# Side-chain replacements in a nanobody designed against a surface-adhesin E family protein

A tryptophan on a β-strand is the most distinctive residue of the site on this target, a surface-adhesin E family protein from Wielerella bovis. Other strands and largely polar loops make up the rest of the site. The binder is a nanobody of 115 residues.

Target sequence: MKSTLTLIATALLLSACGSTHSPVAAKGSWTSVGKIQNGEIEVAYDTGSIVRQSQIVRLTDRKVVLDPQKTRFTQTPPYKAAITDWEFDCSKRTNRPLNTRFYDKNGTLLAQHGYTRSQVASQTITPNTPSFALFNIACKK

Starting nanobody: QLQLVESGGGLVQAGGSMRLSCAASRNISNYAMGWHRQAPGKQRELVAKIYRETTYYADSVKGRFTISRDNTKNTVYLQMNSLKVEDTAVYYCAAILEPVDEYYWGQGTQVTVSS

All structures and effects on binding here are computed predictions, not measurements. Numbering runs sequentially along each chain and follows no antibody scheme, so the target's tryptophan is Trp86. The nanobody's third binding loop, CDR3, rests against it, while CDR1, CDR2 and the N-terminus meet target loops. Each mutant is made from, and compared with, the best design so far.

## 1. Y104L

Y104L, in CDR3, scores level with the starting design and is not kept. The tyrosine lies against target Gln123, whereas leucine hardly reaches it. With small gains and losses elsewhere, the ring seems dispensable in this background.

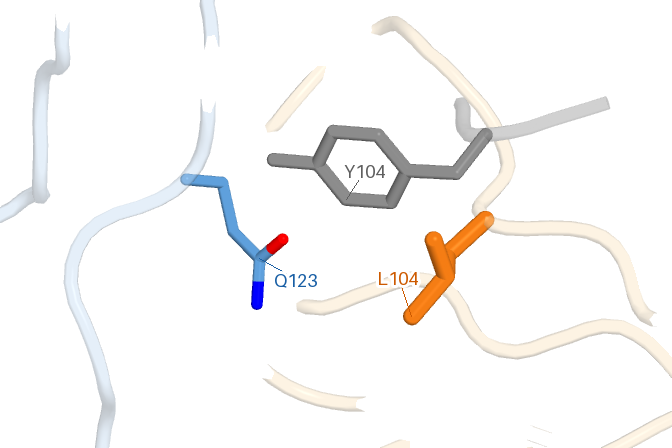
Y104L beside target Gln123, with the old side chain gray, the new one orange and target residues blue. Each close-up shows one of several predicted models, with close polar atoms joined by dashes; a bond that most other predictions lack is treated as absent in the text.

## 2. I50H

The CDR2 replacement I50H leaves predicted binding about the same. Isoleucine only grazes target Thr74 and histidine finds no lasting partner, so there is apparently little to gain or lose.

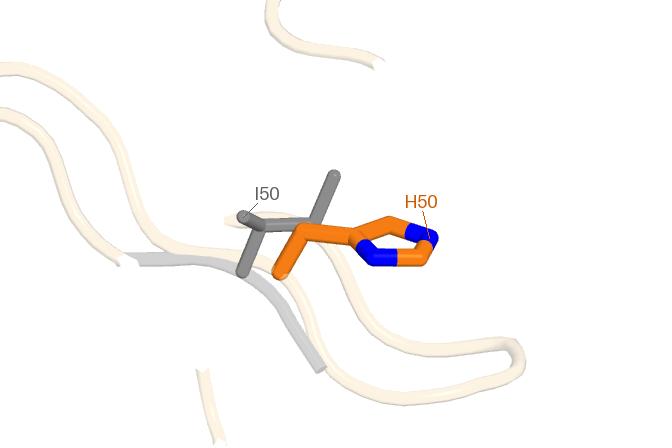
I50H, with no target residue close enough to draw.

## 3. V100W

V100W scores on a par with the start. In CDR3, valine touches target Thr84, Trp86, Pro97 and Thr100, and its backbone hydrogen-bonds to target Lys63. Tryptophan keeps Trp86 and Pro97 but trades the rest for target Asn95, Arg96, Val120 and Gln123, hydrogen-bonding to Asn95. The exchange seems to break even, and valine stays.

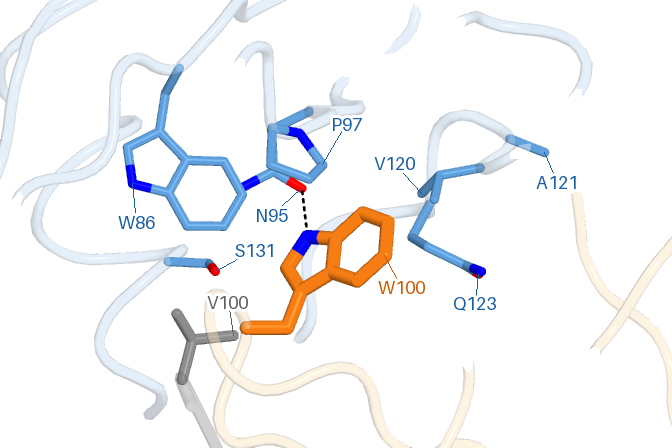
V100W, with the old binder laid onto the new pose, near target Trp86, Asn95, Pro97 and Val120.

## 4. Y31N

The CDR1 mutant Y31N is expected to be a weaker binder. Tyrosine merely brushes target Gln75, Val120 and Gln123, yet with asparagine the nanobody cannot be placed reliably. Such light contacts do not explain the loss; the ring may help shape the loop.

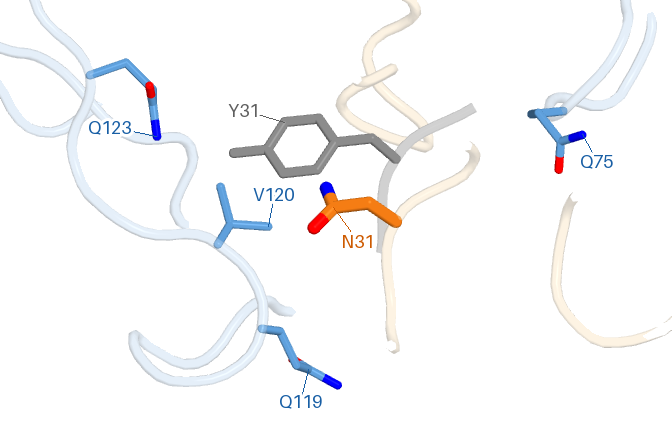
Y31N with target Gln75, Gln119, Val120 and Gln123.

## 5. L97Q

L97Q scores far below the start. This CDR3 leucine rests on target Pro97 and Val120, and the mutant has no dependable binding position. A polar amide probably suits these nonpolar side chains poorly, since they cannot replace its hydrogen bonds to water.

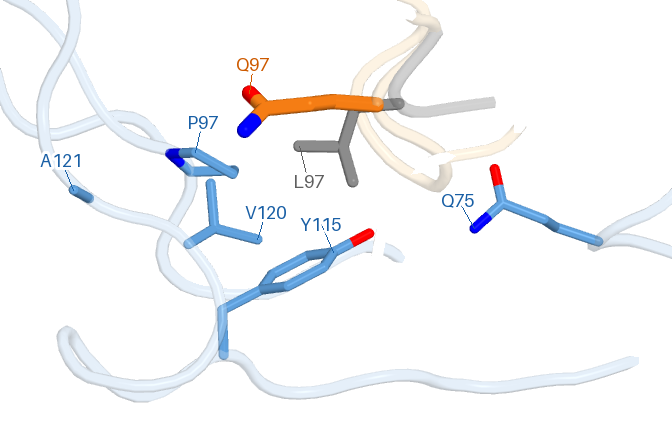
L97Q, laid onto the earlier design's pose, near target Pro97, Tyr115 and Val120.

## 6. Y104Q

With Y104Q, predicted binding is essentially unchanged. Glutamine keeps the tyrosine's contact with target Gln123 and adds a hydrogen bond to it. Binder Asn30 and Lys49 meanwhile lose hydrogen bonds to target Gln75 and Arg72, which may offset the gain.

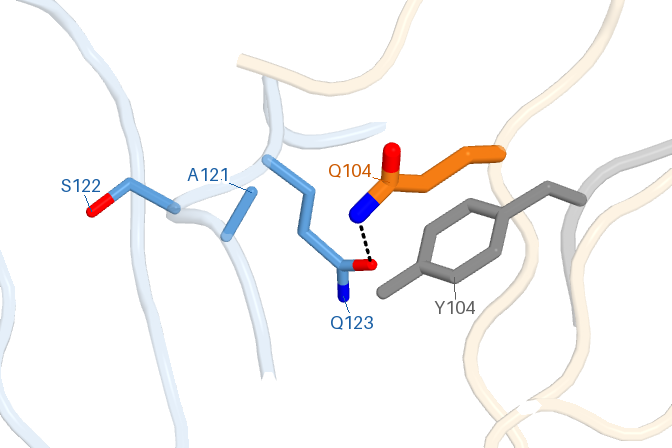
Y104Q with target Ala121, Ser122 and Gln123.

## 7. Y104H

Y104H scores level with the start. Histidine, like tyrosine, lies against target Gln123, and it also hydrogen-bonds there. Binder Glu102, however, lets go of target Trp86 and Ser131, perhaps cancelling any benefit.

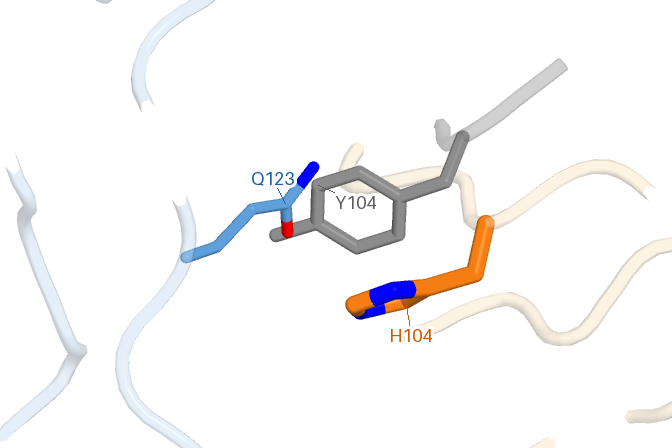
Y104H beside target Gln123.

## 8. A32S

A32S, in CDR1, is expected to bind about as well as the start. Serine preserves alanine's contact with target Gln75 and adds a hydrogen bond to target Thr74. Backbone bonds to Gln75 are reshuffled, with no evident net advantage.

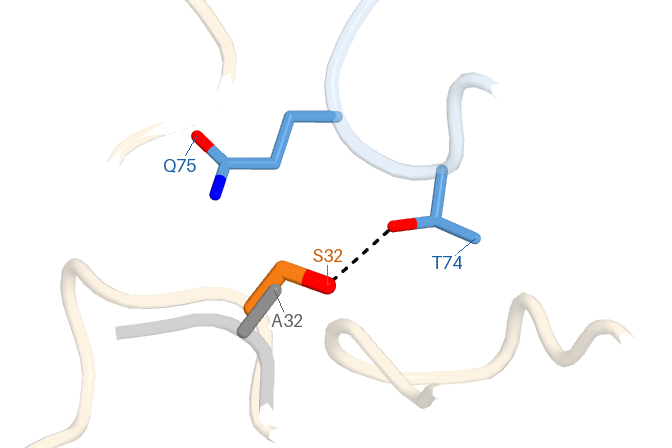
A32S with target Thr74 and Gln75.

## 9. E98Q

E98Q scores below the starting design, which remains the best so far. This CDR3 glutamate lies along target Phe73, Thr74 and Gln75, hydrogen-bonding to the backbone of the last two and to the Thr74 side chain. With glutamine, the modelled complex becomes uncertain. As the two residues are similar in size, the target loop probably prefers a carboxylate, whose oxygens both accept hydrogen bonds.

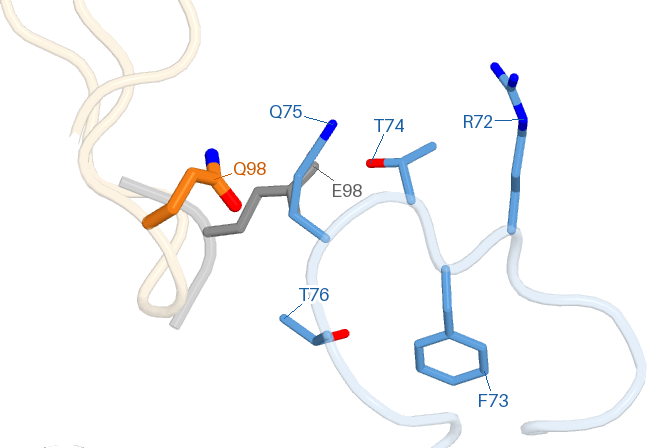
E98Q against the target loop from Arg72 to Thr76.

## 10. D101F

D101F is expected to be a stronger binder and becomes the best design so far. The CDR3 aspartate touches target Ile36, Gln37 and Lys63, with a hydrogen bond to Gln37. Phenylalanine still meets Ile36 and Gln37 and extends to target Ile41, Thr71 and Tyr79. The ring plausibly covers nonpolar surface that a short, charged side chain cannot use. Nearby, the backbone of binder Pro99 gains a hydrogen bond to target Tyr79.

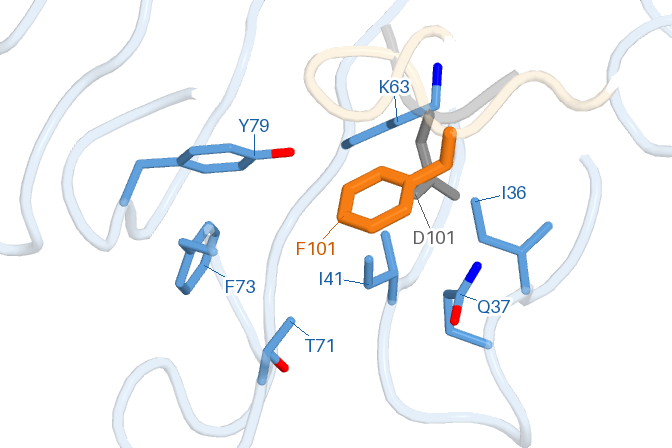
D101F among target Ile36, Gln37, Ile41, Lys63, Thr71 and Tyr79.

## 11. E102Q

E102Q scores below the D101F design and is dropped. Both side chains lean on target Trp86, but only glutamate hydrogen-bonds to target Ser131. Losing that bond, or the charge, is the likely cost, despite extra hydrogen bonds from binder Glu98.

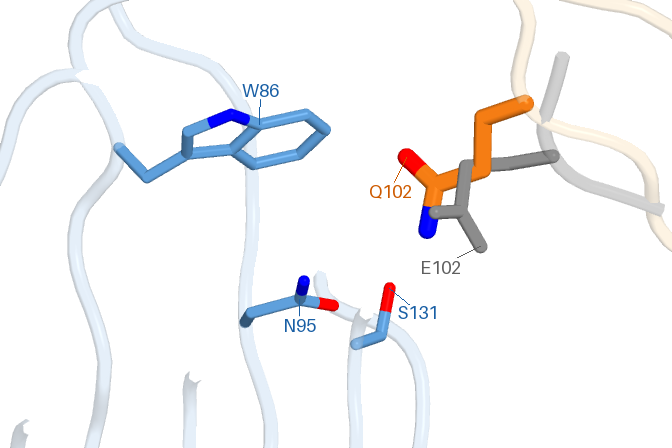
E102Q with target Trp86, Asn95 and Ser131.

## 12. P99E

P99E scores above the best design so far and is carried forward, giving D101F+P99E. Proline contacts target Gln75, Thr76 and Phe102. Glutamate keeps the last two, reaches target His113 and hydrogen-bonds to target Tyr115. Its length and polar tip appear to suit these strand residues, although removing proline may also let CDR3 settle differently.

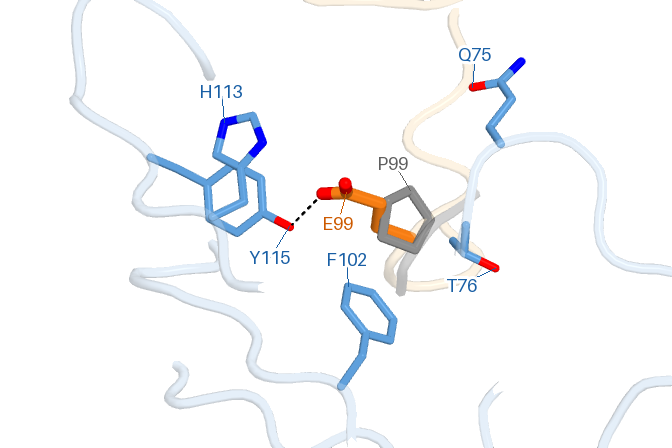
P99E with target Gln75, Thr76, Phe102, His113 and Tyr115.

## 13. Y104F

Y104F is expected to be a much weaker binder than D101F+P99E. The ring still meets target Gln123, but the nanobody shifts: its Gln1 loses contact with target Thr124, and its Tyr31 loses a hydrogen bond to target Ala121. The missing hydroxyl is not a sufficient explanation, because leucine is tolerated in the starting design. The changed background may matter, but the cause is unclear.

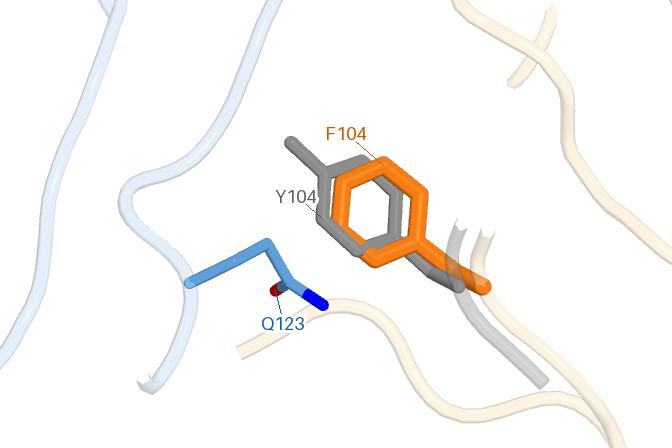
Y104F beside target Gln123.

## 14. Y103T

Y103T scores about the same as the best design so far and is not adopted. Although binder Tyr103 hydrogen-bonds to target Gln37 in the starting complex, neither it nor threonine holds a consistent contact at this stage.

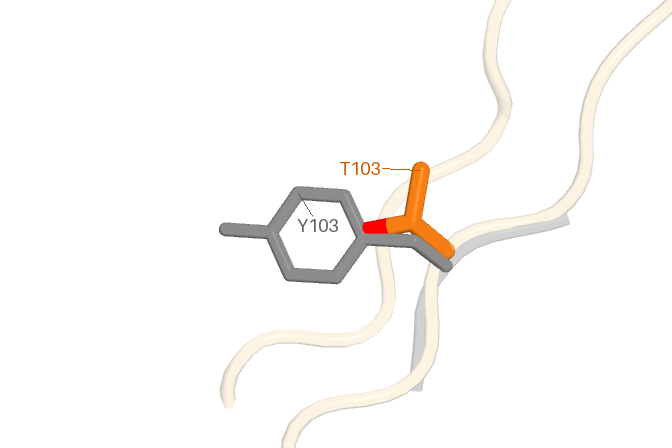
Y103T, with no target residue near enough to show.

## 15. V100I

V100I is expected to be a stronger binder and joins the retained replacements. Valine here touches target Thr84, Trp86 and Pro97. Isoleucine sits against target Trp86, Thr100 and Phe102, and its backbone hydrogen-bonds to target Lys63. Since tryptophan brings no gain in the starting design, fit probably matters more than bulk. The N-terminus also rearranges, pairing the backbones of binder Leu2 and target Ser122.

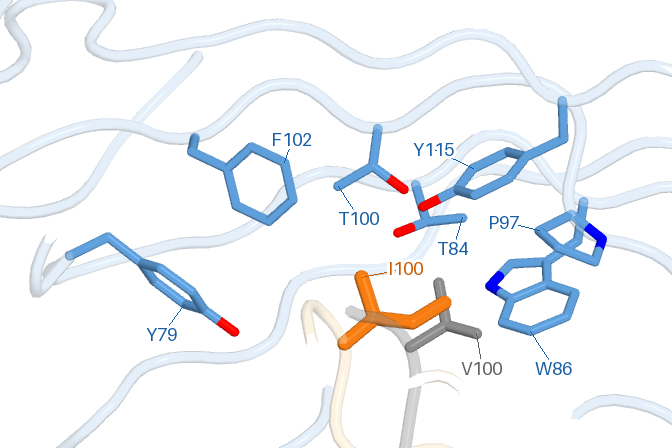
V100I among target Thr84, Trp86, Pro97, Thr100 and Phe102.

## 16. E98K

E98K scores far below D101F+P99E+V100I. Glutamate hydrogen-bonds to target Thr74 and Gln75, whereas the lysine mutant yields no trustworthy arrangement of the two proteins. Lysine reverses the charge and its side chain only donates hydrogen bonds, so this result, like E98Q, suggests a preference for a carboxylate.

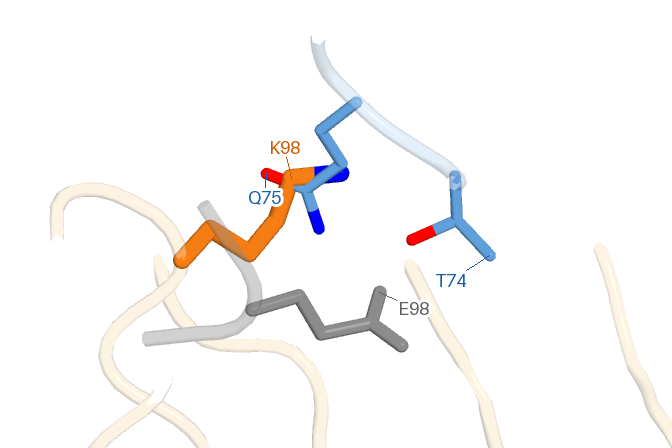
E98K, laid onto the earlier design's pose, with target Thr74 and Gln75.

## 17. F101Q

F101Q is expected to be a weaker binder, so phenylalanine stays. The ring contacts target Gln37, Ile41, Thr71, Phe73 and Tyr79. Glutamine hydrogen-bonds to Gln37 and picks up target Ile36 and Lys63, but loses Thr71 and Tyr79. As with aspartate, a polar bond seems a poor substitute for aromatic packing.

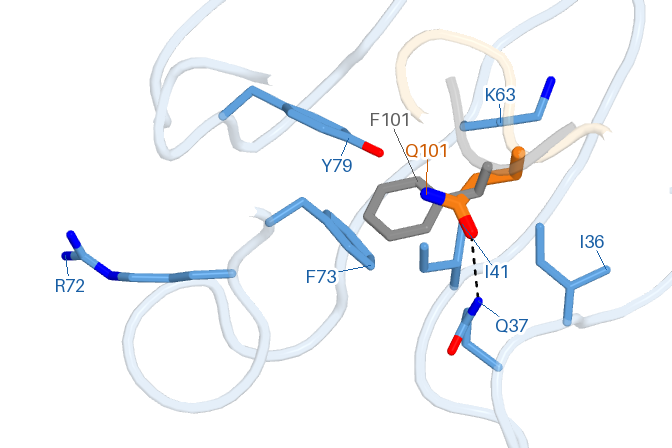
F101Q among target Ile36, Gln37, Ile41, Lys63, Phe73 and Tyr79.

## 18. I100N

I100N scores far below the best design so far. Isoleucine's contacts with target Lys63, Trp86, Thr100 and Phe102 disappear as the nanobody moves, leaving asparagine just skimming target Thr76. Valine, tryptophan and isoleucine are all accommodated at this position, which points to polarity as the problem.

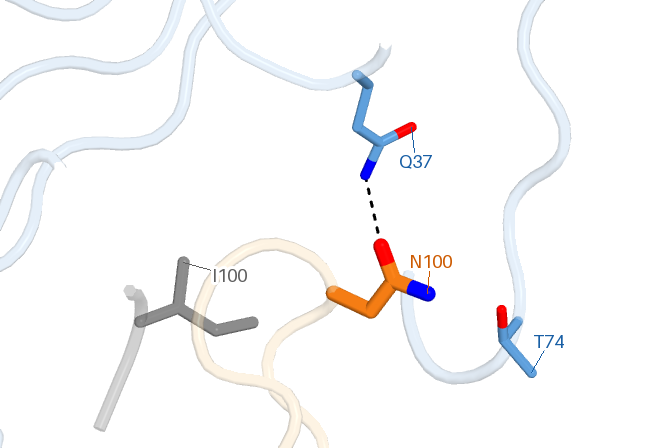
I100N, with the old binder laid onto the new pose, near target Gln37 and Thr74.

## What the target wants from a binder

The best design overall is D101F+P99E+V100I. It is expected to be a much stronger binder than the start, and its interface is predicted with confidence.

Final nanobody: QLQLVESGGGLVQAGGSMRLSCAASRNISNYAMGWHRQAPGKQRELVAKIYRETTYYADSVKGRFTISRDNTKNTVYLQMNSLKVEDTAVYYCAAILEEIFEYYWGQGTQVTVSS

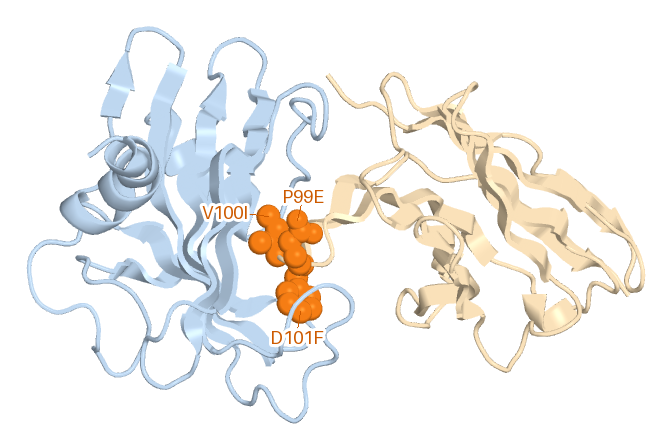
The whole final complex, with the target pale blue, the binder pale orange and the side chains that differ from the start as orange spheres.

The predictions favor an interface carried by binder positions 97 to 102 in CDR3. Three of these call for nonpolar side chains: Leu97 against target Val120, Ile100 against target Trp86 and Phe102, and Phe101 among target Ile41, Phe73 and Tyr79.

Glutamate is favored at the other three. Binder Glu98 hydrogen-bonds to target Thr74 and Gln75, and binder Glu99 to target His113 and Tyr115. Binder Glu102 bonds to target Ser131 and forms a salt bridge with target Lys63, although it also lies near the like charge of target Asp61.

The predictions disfavor polar amides at binder positions 97, 100 and 101, removing the charge at 98 or 102, and especially reversing it at 98. They also support keeping binder Tyr31 and Tyr104, whose replacement can cost more than their contacts suggest. Extra hydrogen bonds from binder positions 32 and 104 bring no predicted gain.